# Nanobody variants against a pyridoxamine 5'-phosphate oxidase family protein

The target was a pyridoxamine 5'-phosphate oxidase family protein from Halobacteria.

Target sequence: MVAVEMAADEIDAFLRGAGAGTLSLADGGESYAIPESFGYDGEHLYFQLVRDEDSRKMQFLDGTGTATFTVWTEAPAESVVARGTLEPVPDADVVTASNAIAENATVPTLNVVPDSTVDKLGMEYYRLVPEELTGRKFGANPESLAD

Starting nanobody, numbered sequentially along the chain: QVQLQESGGGLVMTGGSLRLSCAVSGRTANIWLMAWFRQAPGKEREFVSGMRVVGGTTYSADSVKDRFTISRDKTKNTVYLQMNSLKPEDTAVYYCAARTAASVRGITEAEKWAYWGQGTQVTVSS

The predicted pose of the binder on its target:
Amino acid sequence: MVAVEMAADEIDAFLRGAGAGTLSLADGGESYAIPESFGYDGEHLYFQLVRDEDSRKMQFLDGTGTATFTVWTEAPAESVVARGTLEPVPDADVVTASNAIAENATVPTLNVVPDSTVDKLGMEYYRLVPEELTGRKFGANPESLAD
Amino acid sequence: QVQLQESGGGLVMTGGSLRLSCAVSGRTANIWLMAWFRQAPGKEREFVSGMRVVGGTTYSADSVKDRFTISRDKTKNTVYLQMNSLKPEDTAVYYCAARTAASVRGITEAEKWAYWGQGTQVTVSS
Repeated sequence: MVAVEMAADEIDAFLRGAGAGTLSLADGGESYAIPESFGYDGEHLYFQLVRDEDSRKMQFLDGTGTATFTVWTEAPAESVVARGTLEPVPDADVVTASNAIAENATVPTLNVVPDSTVDKLGMEYYRLVPEELTGRKFGANPESLAD
Repeated sequence: QVQLQESGGGLVMTGGSLRLSCAVSGRTANIWLMAWFRQAPGKEREFVSGMRVVGGTTYSADSVKDRFTISRDKTKNTVYLQMNSLKPEDTAVYYCAARTAASVRGITEAEKWAYWGQGTQVTVSS
């Protein structure tokens, strides 16, 4: 099995074909990671995050300098890591965010309060502005390795 | 590490055309953006034109957007700047630059670009 770096067009195709991953936040040396649906428009990653003023997620959103989002598959064995600034989506870009999430994900968010309906949740659009966007893949069969 | 090598500069008359080339080599997998900057004597480097490696979207400074075209030959790993209707004000050293950050934020800011070529002189005479 051979590990190689993914080219930019491979990362782009991978992110457009995926719907969820892990959003990792950090504050004061403590980490907080949640599963989350996402969209990707070729530049930014988009999330619809549940807003709860008492939740630990909101505490980490305020404290995180650099956020990380990871997406992977096992067959084929591929992974992408995006690192950058996580920020609220400006009003002018909300339609872009909602469309990107709808194109990628089956559900708009994976981080919901149990027994709540989606329309009762405080939801805000956020985007990750990638400062680093890298991917790796492994050859899983002889045809991949023969290239 | 990425290496960039410009070529195609020279002396040209006002109204003429010139095509610059930038050969890209080394670890190119993580390059998301390519651009041309230029620097006239006594001035700071200024953005001329840039493009996304994926999808090919281009960006150009207003002063050149109708005259200069950036393009890329993926198979030759080469970026071009086609310069038409050249003016004496276009006289400068032209630099190829590459960027591993995926966002176009700060695309016109030279300090946001990690890799640079050595430059090629373009001189436009009257």

All structures and outcomes here were computed, so each comparison reflects a prediction and no measured affinity.

## The CDR3 loop

The first variant changed the nanobody's Arg105 to Leu. The arginine had formed a salt bridge with the target's Glu87 and packed on Val129, while lying close to the positive charge of Arg127. The variant was predicted to bind better and became the baseline. Leu105 rested against the target's His44 and Val129, and the binder's Trp32 and Ala102 gained contact with the target's Asp12 and Glu43, respectively. Better nonpolar packing and relief of charge repulsion probably outweighed the lost salt bridge.

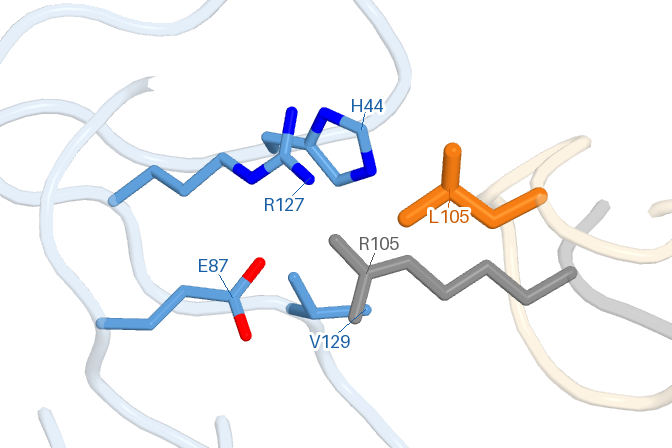
Arg105 to Leu beside the target's His44, Glu87, Arg127 and Val129, with the old side chain in gray, the new one in orange and target residues in blue. The close-ups each come from a single predicted structure, whose polar contacts are dashed; the text goes by what most predictions agree on, which may be fewer bonds.

Two CDR3 mutations were then combined, Ala102 to Tyr and Leu105 to Tyr. The alanine had touched the target's Glu43, and the leucine His44 and Val129. This variant came out far behind in the prediction, with no reliable binding arrangement. Two large rings may have crowded the loop, but neither could be blamed individually.

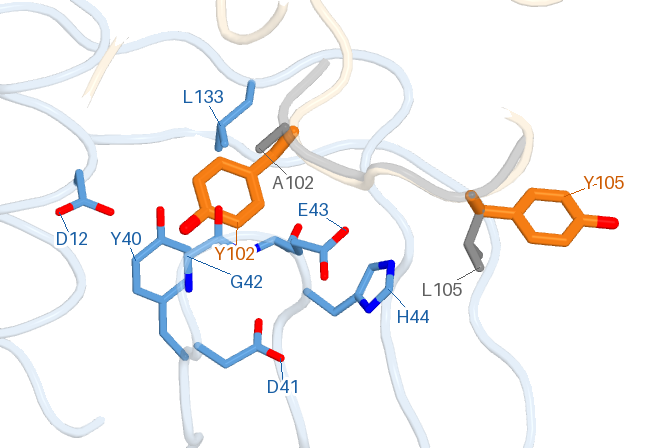
Ala102 to Tyr and Leu105 to Tyr, laid onto the earlier design's pose, near target residues including Gly42, Glu43 and His44.

The binder's Val104, which packed against the target's Glu43 and hydrogen-bonded to it through the backbone, was changed to Asp. The mutation was predicted to be severely damaging. No dependable complex emerged, plausibly because it placed one negative carboxylate beside another.

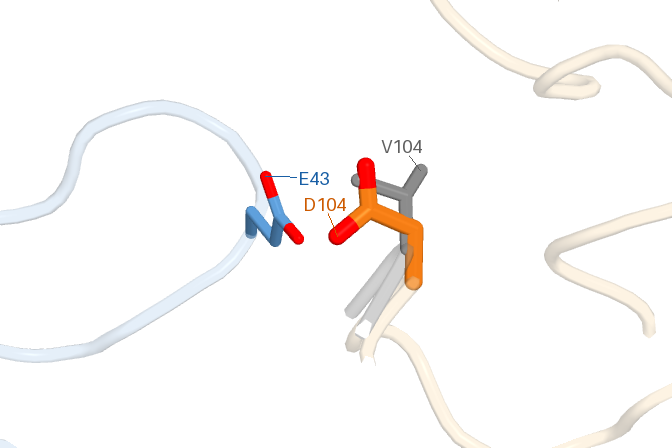
Val104 to Asp next to the target's Glu43.

## Contacts across the three CDRs

In CDR1, Asn30 to His replaced a residue that only grazed the target's Glu5, Leu133 and Thr134. The variant was predicted to bind worse. His30 hydrogen-bonded to Glu5 and packed on Glu5 and Thr134, but the binder's Ala29 lost its own packing on Glu5. The ring may have gained its contacts at the expense of its neighbor's fit.

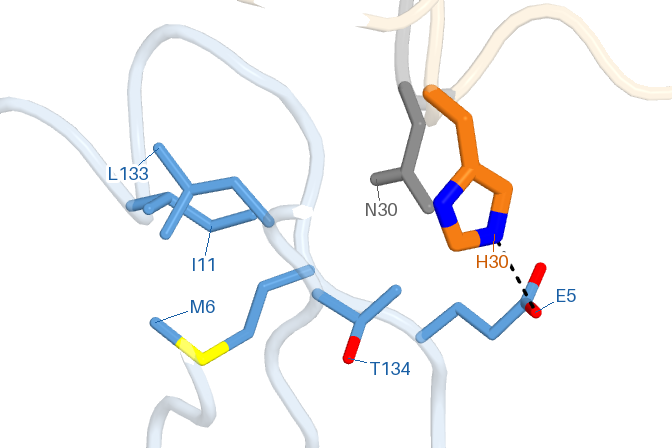
Asn30 to His among the target's Glu5, Leu133 and Thr134.

Arg52 to Gly in CDR2 was paired with Ser103 to Ile in CDR3. The arginine had made a hydrogen bond to the backbone of the target's Gly42 and a salt bridge with Glu43, while the serine lay against His44 and hydrogen-bonded to it. The pair fell far behind the baseline in the prediction and could not be placed with confidence. Both mutations removed polar groups that held the same target loop, so either or both could have been responsible.

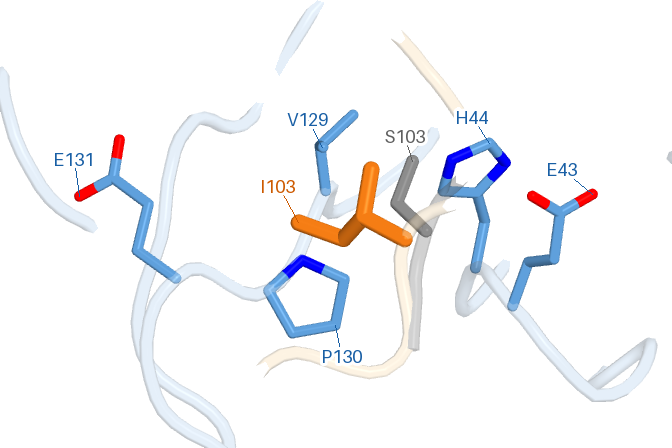
Ser103 to Ile, with the variant laid onto the earlier design's pose, near the target's Glu43, His44 and Val129.

Another variant combined Val54 to Ile with Ser103 to Arg. The CDR2 valine had sat against Ala8, Asp9 and Asp12 of a target helix, and the serine against His44. Predicted binding was much worse, and the modelled placement was unreliable. Both replacements were larger and may not have fitted, although their effects could not be separated.

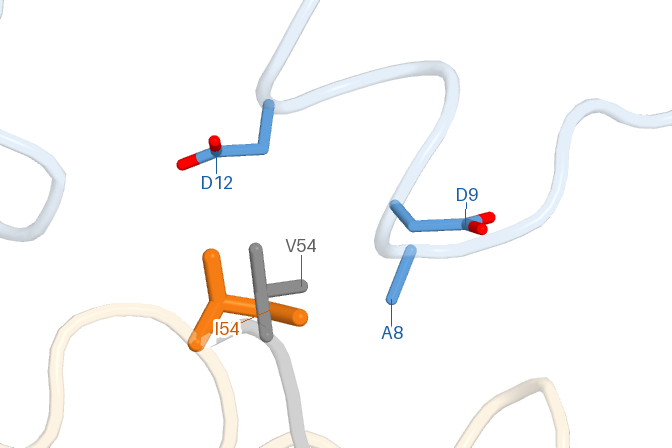
Val54 to Ile against the target's Ala8, Asp9 and Asp12.

Val104 to Thr returned to the CDR3 residue that met the target's Glu43 through packing and a backbone hydrogen bond. This mutation was predicted to be advantageous and was carried into the baseline. Thr104 preserved those interactions and added a hydrogen bond to Glu43. Threonine has nearly the shape of valine, so it probably supplied a hydroxyl partner for the glutamate without disturbing the fit or bringing aspartate's negative charge.

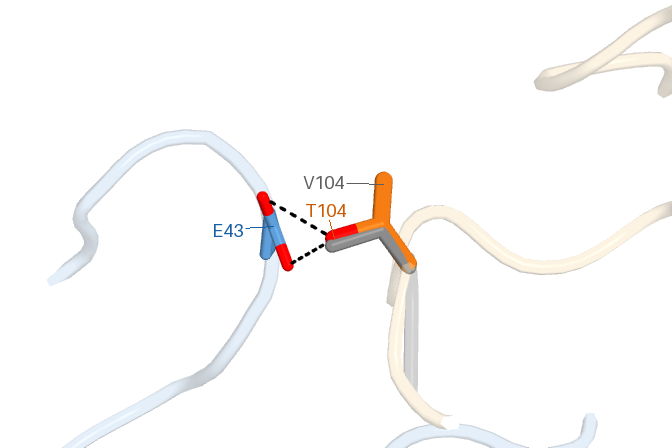
Val104 to Thr beside the target's Glu43.

Asn30 to Leu put a nonpolar side chain where the binder had lightly brushed the target's Glu5, Leu133 and Thr134. It came out behind in the prediction. Leu30 made only marginal contact with Glu5, and the binder's Arg27 stopped packing on that residue. As with histidine, replacing the asparagine appeared to unsettle neighboring CDR1 contacts.

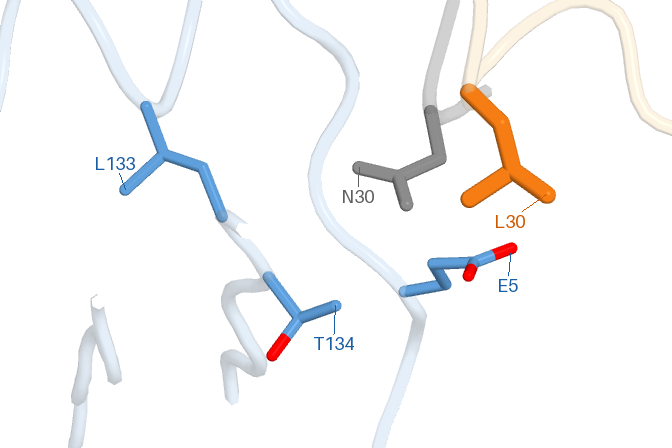
Asn30 to Leu near the target's Glu5, Leu133 and Thr134.

The CDR2 residue Val53, which had no consistent contact with the target, was mutated to Phe. The change was predicted to be tolerated, with essentially no difference, and was not retained. Phe53 also made no steady contact, which probably explains why the extra bulk mattered so little.

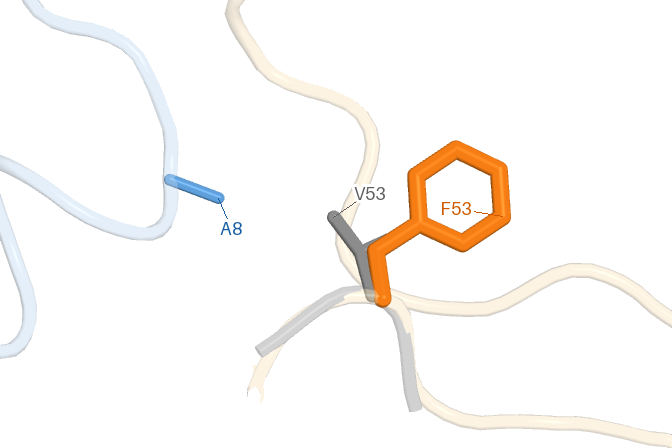
Val53 to Phe, shown with the target's Ala8.

## Position 105 and other loop contacts

Leu105 to Ala shortened the binder side chain that lay on the target's His44 and Val129. The variant was predicted to bind far worse. Ala105 reached neither residue and only skimmed Glu43. The binder also lost the packing of Ala102 on Glu43 and of Ser103 on His44, suggesting that the leucine helped seat the surrounding stretch of CDR3.

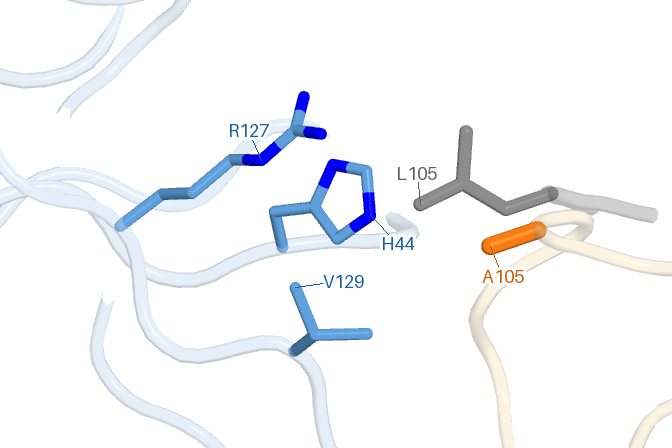
Leu105 to Ala facing the target's His44, Arg127 and Val129.

Val54 to Gln altered the binder's contact with the helical Ala8, Asp9 and Asp12 of the target. In the prediction this variant dropped far behind, and no trustworthy pose was found. Although the site included acidic residues, a compact nonpolar group may have suited the helix surface better than a longer, flexible amide.

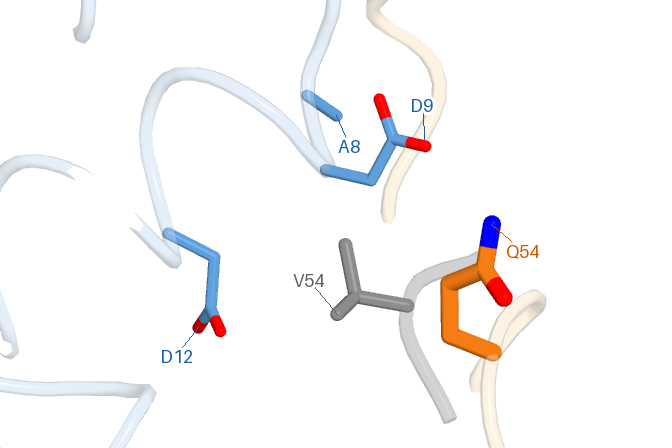
Val54 to Gln at the target's Ala8, Asp9 and Asp12.

Asn30 to Val was tested together with Leu105 to Phe. The asparagine had been in slight contact with the target's Glu5, Leu133 and Thr134, and the leucine had covered His44 and Val129. The combination was predicted to bind worse. Val30 packed on the target's Ala8 and Ile11, Phe105 contacted His44, Arg127 and Val129, and the binder's Trp32 gained a hydrogen bond to the Leu133 backbone.

However, the binder's Arg27 lost its salt bridge and packing with the target's Glu5, and Ala29 lost its backbone hydrogen bond with Ala8. These CDR1 losses may have outweighed the gains, but the result could not be assigned to either mutation.

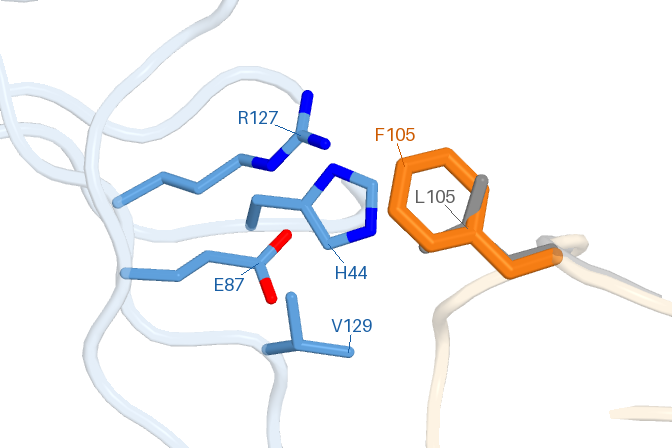
Leu105 to Phe among the target's His44, Glu87, Arg127 and Val129.

Leu105 to His placed a polar ring at the binder's contact with the target's His44 and Val129. It was predicted to be highly damaging. His105 kept only the Val129 contact, and the binder's Ala102 and Ser103 lost the same packing as in the alanine variant. Size alone was apparently insufficient, and leucine's shape and nonpolar character probably mattered too.

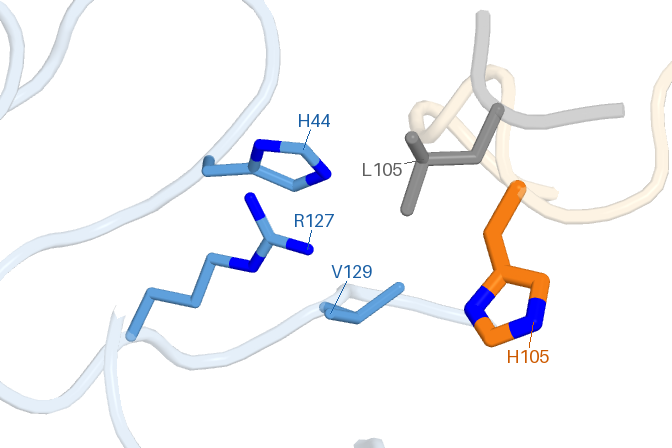
Leu105 to His near the target's His44, Arg127 and Val129.

Ser103 to Pro replaced the binder residue that packed on and hydrogen-bonded to the target's His44. The variant came out far behind in the prediction, without a credible docked position. Proline lacks the hydroxyl and constrains the backbone, and either property could have disrupted this part of CDR3.

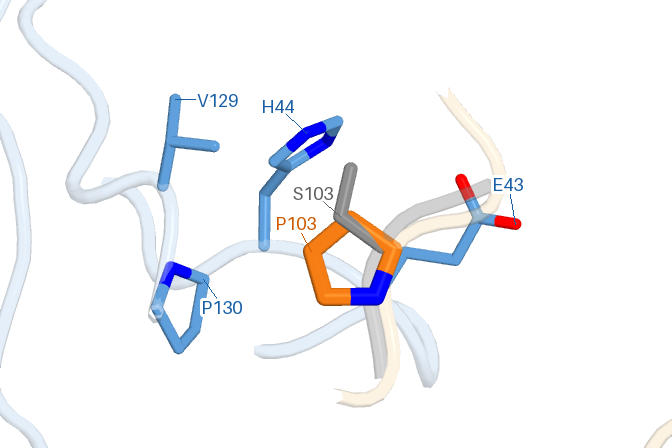
Ser103 to Pro near the target's Glu43, His44, Val129 and Pro130.

Leu105 to Asp introduced a negative charge where the binder had rested on the target's His44 and Val129. Binding was predicted to be worse. Asp105 formed a salt bridge with the target's Arg127, but gave up the leucine's packing and approached the negative Glu43. The ion pair may have partly compensated, since the setback was smaller than with alanine or histidine.

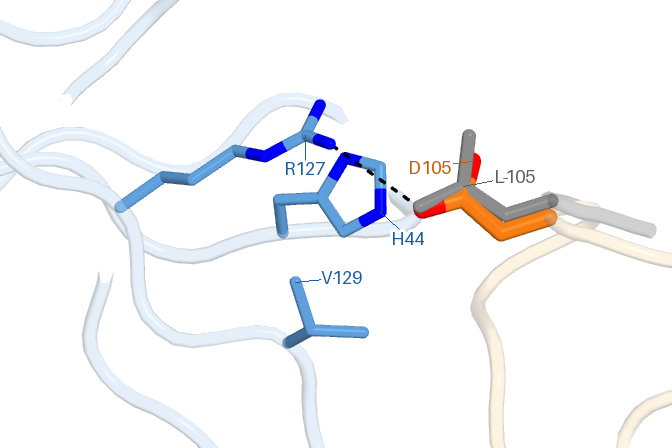
Leu105 to Asp beside the target's His44, Arg127 and Val129.

Leu105 to Arg restored the starting residue in place of the leucine on the target's His44 and Val129, now with Thr104 alongside. This variant also came out behind in the prediction. Arg105 again paired with Glu87 and touched Val129, close to Arg127, while the binder's Trp32, Ala102 and Ser103 lost packing on the target's Asp12, Glu43 and His44, respectively. Charges of either sign had thus found both a partner and a repelling neighbor here, which may explain why neither matched leucine.

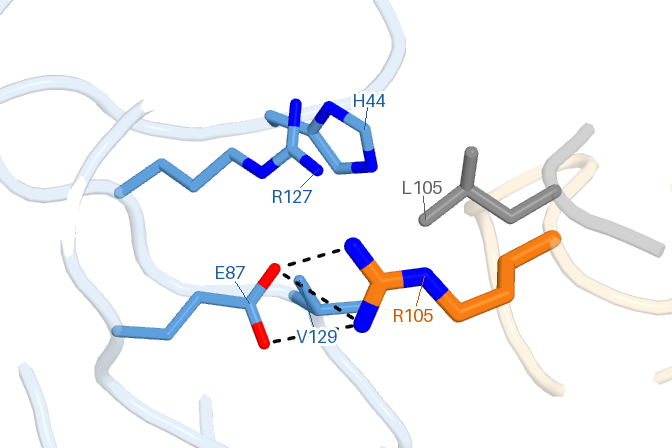
Leu105 to Arg with the target's His44, Glu87, Arg127 and Val129.

## CDR1 and CDR3 at the helix, strand and loop

Ala29 to Arg and Trp32 to Phe were introduced together in CDR1. The alanine had packed on the target's Glu5 and shared a backbone hydrogen bond with Ala8, and the tryptophan had covered Ala8, Ile11, Asp12 and Leu133. The variant came out ahead in the prediction, and both mutations entered the baseline. Arg29 kept the alanine's interactions and added packing on the target's Ala7, a hydrogen bond to the Glu5 backbone and a salt bridge with Glu10, although it lay near the positive Lys137. Phe32 remained on Ala8, Ile11 and Leu133 but no longer reached Asp12.

In CDR3, Thr100 gained a backbone hydrogen bond with the target's Leu133, and Ala101 gained packing on Pro130 and Glu132, while Ala102 and Ser103 lost packing on Glu43 and His44. The new salt bridge may have helped, and the smaller ring may have let CDR3 approach the strand, but neither mutation was tested alone.

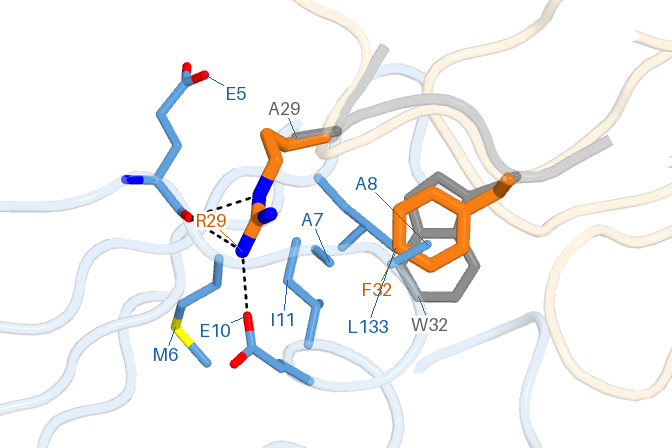
Ala29 to Arg and Trp32 to Phe against target residues including Glu5, Ala8, Glu10, Ile11 and Leu133.

Ser103 to Tyr exchanged the binder's small hydrogen-bonding partner for the target's His44 for a large aromatic one. The mutation was predicted to be severely damaging, and the complex could not be modelled reliably. Tyrosine also carries a hydroxyl, but its ring probably placed that group too far out and crowded the site.

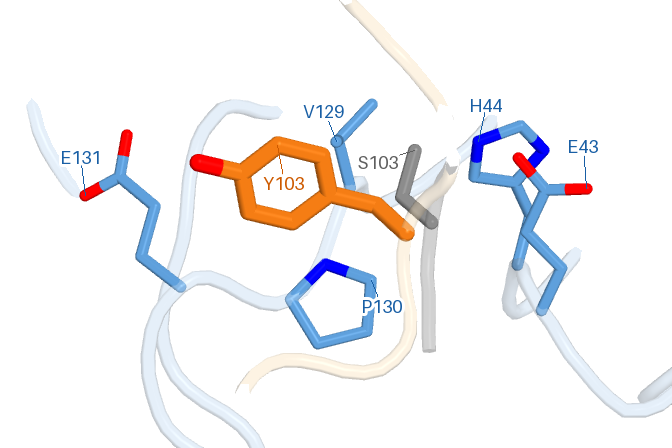
Ser103 to Tyr near the target's Glu43, His44, Val129, Pro130 and Glu131.

## The complete interface

The best design carried Ala29 to Arg, Trp32 to Phe, Val104 to Thr and Leu at position 105 in place of Arg. It was predicted to bind far better than the starting nanobody, with a confidently modelled interface.

Final sequence: QVQLQESGGGLVMTGGSLRLSCAVSGRTRNIFLMAWFRQAPGKEREFVSGMRVVGGTTYSADSVKDRFTISRDKTKNTVYLQMNSLKPEDTAVYYCAARTAASTLGITEAEKWAYWGQGTQVTVSS

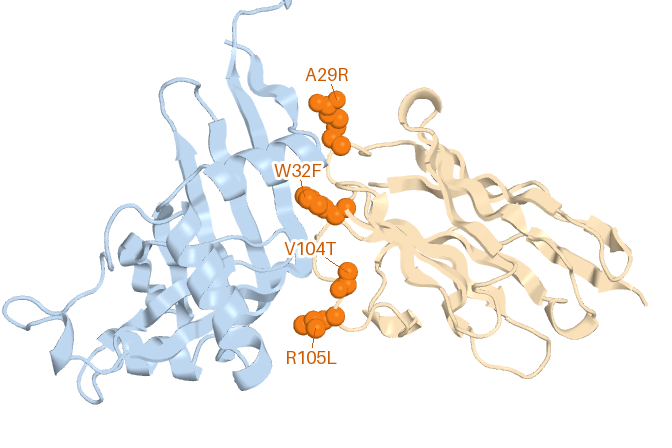
The whole final complex, with the target in pale blue, the binder in pale orange and the side chains that differ from the start as orange spheres.

Around the target's Glu43, His44 and Val129, the predictions favored a closely fitted CDR3: a small hydrogen-bonding serine at binder position 103, a neutral threonine at 104 and a nonpolar leucine at 105. The binder's Arg52 held the same target loop through Gly42 and Glu43, although its contribution was never isolated. Thr100 and Ala101 of the binder lay along the target's Pro130 to Leu133.

At the target's helix, the predictions favored a compact valine at binder position 54, and the pairing of Arg29, reaching the target's Glu10, with Phe32 on Ala8, Ile11 and Leu133. Asparagine, which finally hydrogen-bonded to the Leu133 backbone, remained the preferred residue at binder position 30.

The predictions argued against a negative charge facing the target's Glu43, bulk or proline at binder position 103, glutamine at 54, and a small, polar or charged residue at 105. New contacts were a poor guide on their own, since several variants that made them lost neighboring interactions and came out behind in the prediction.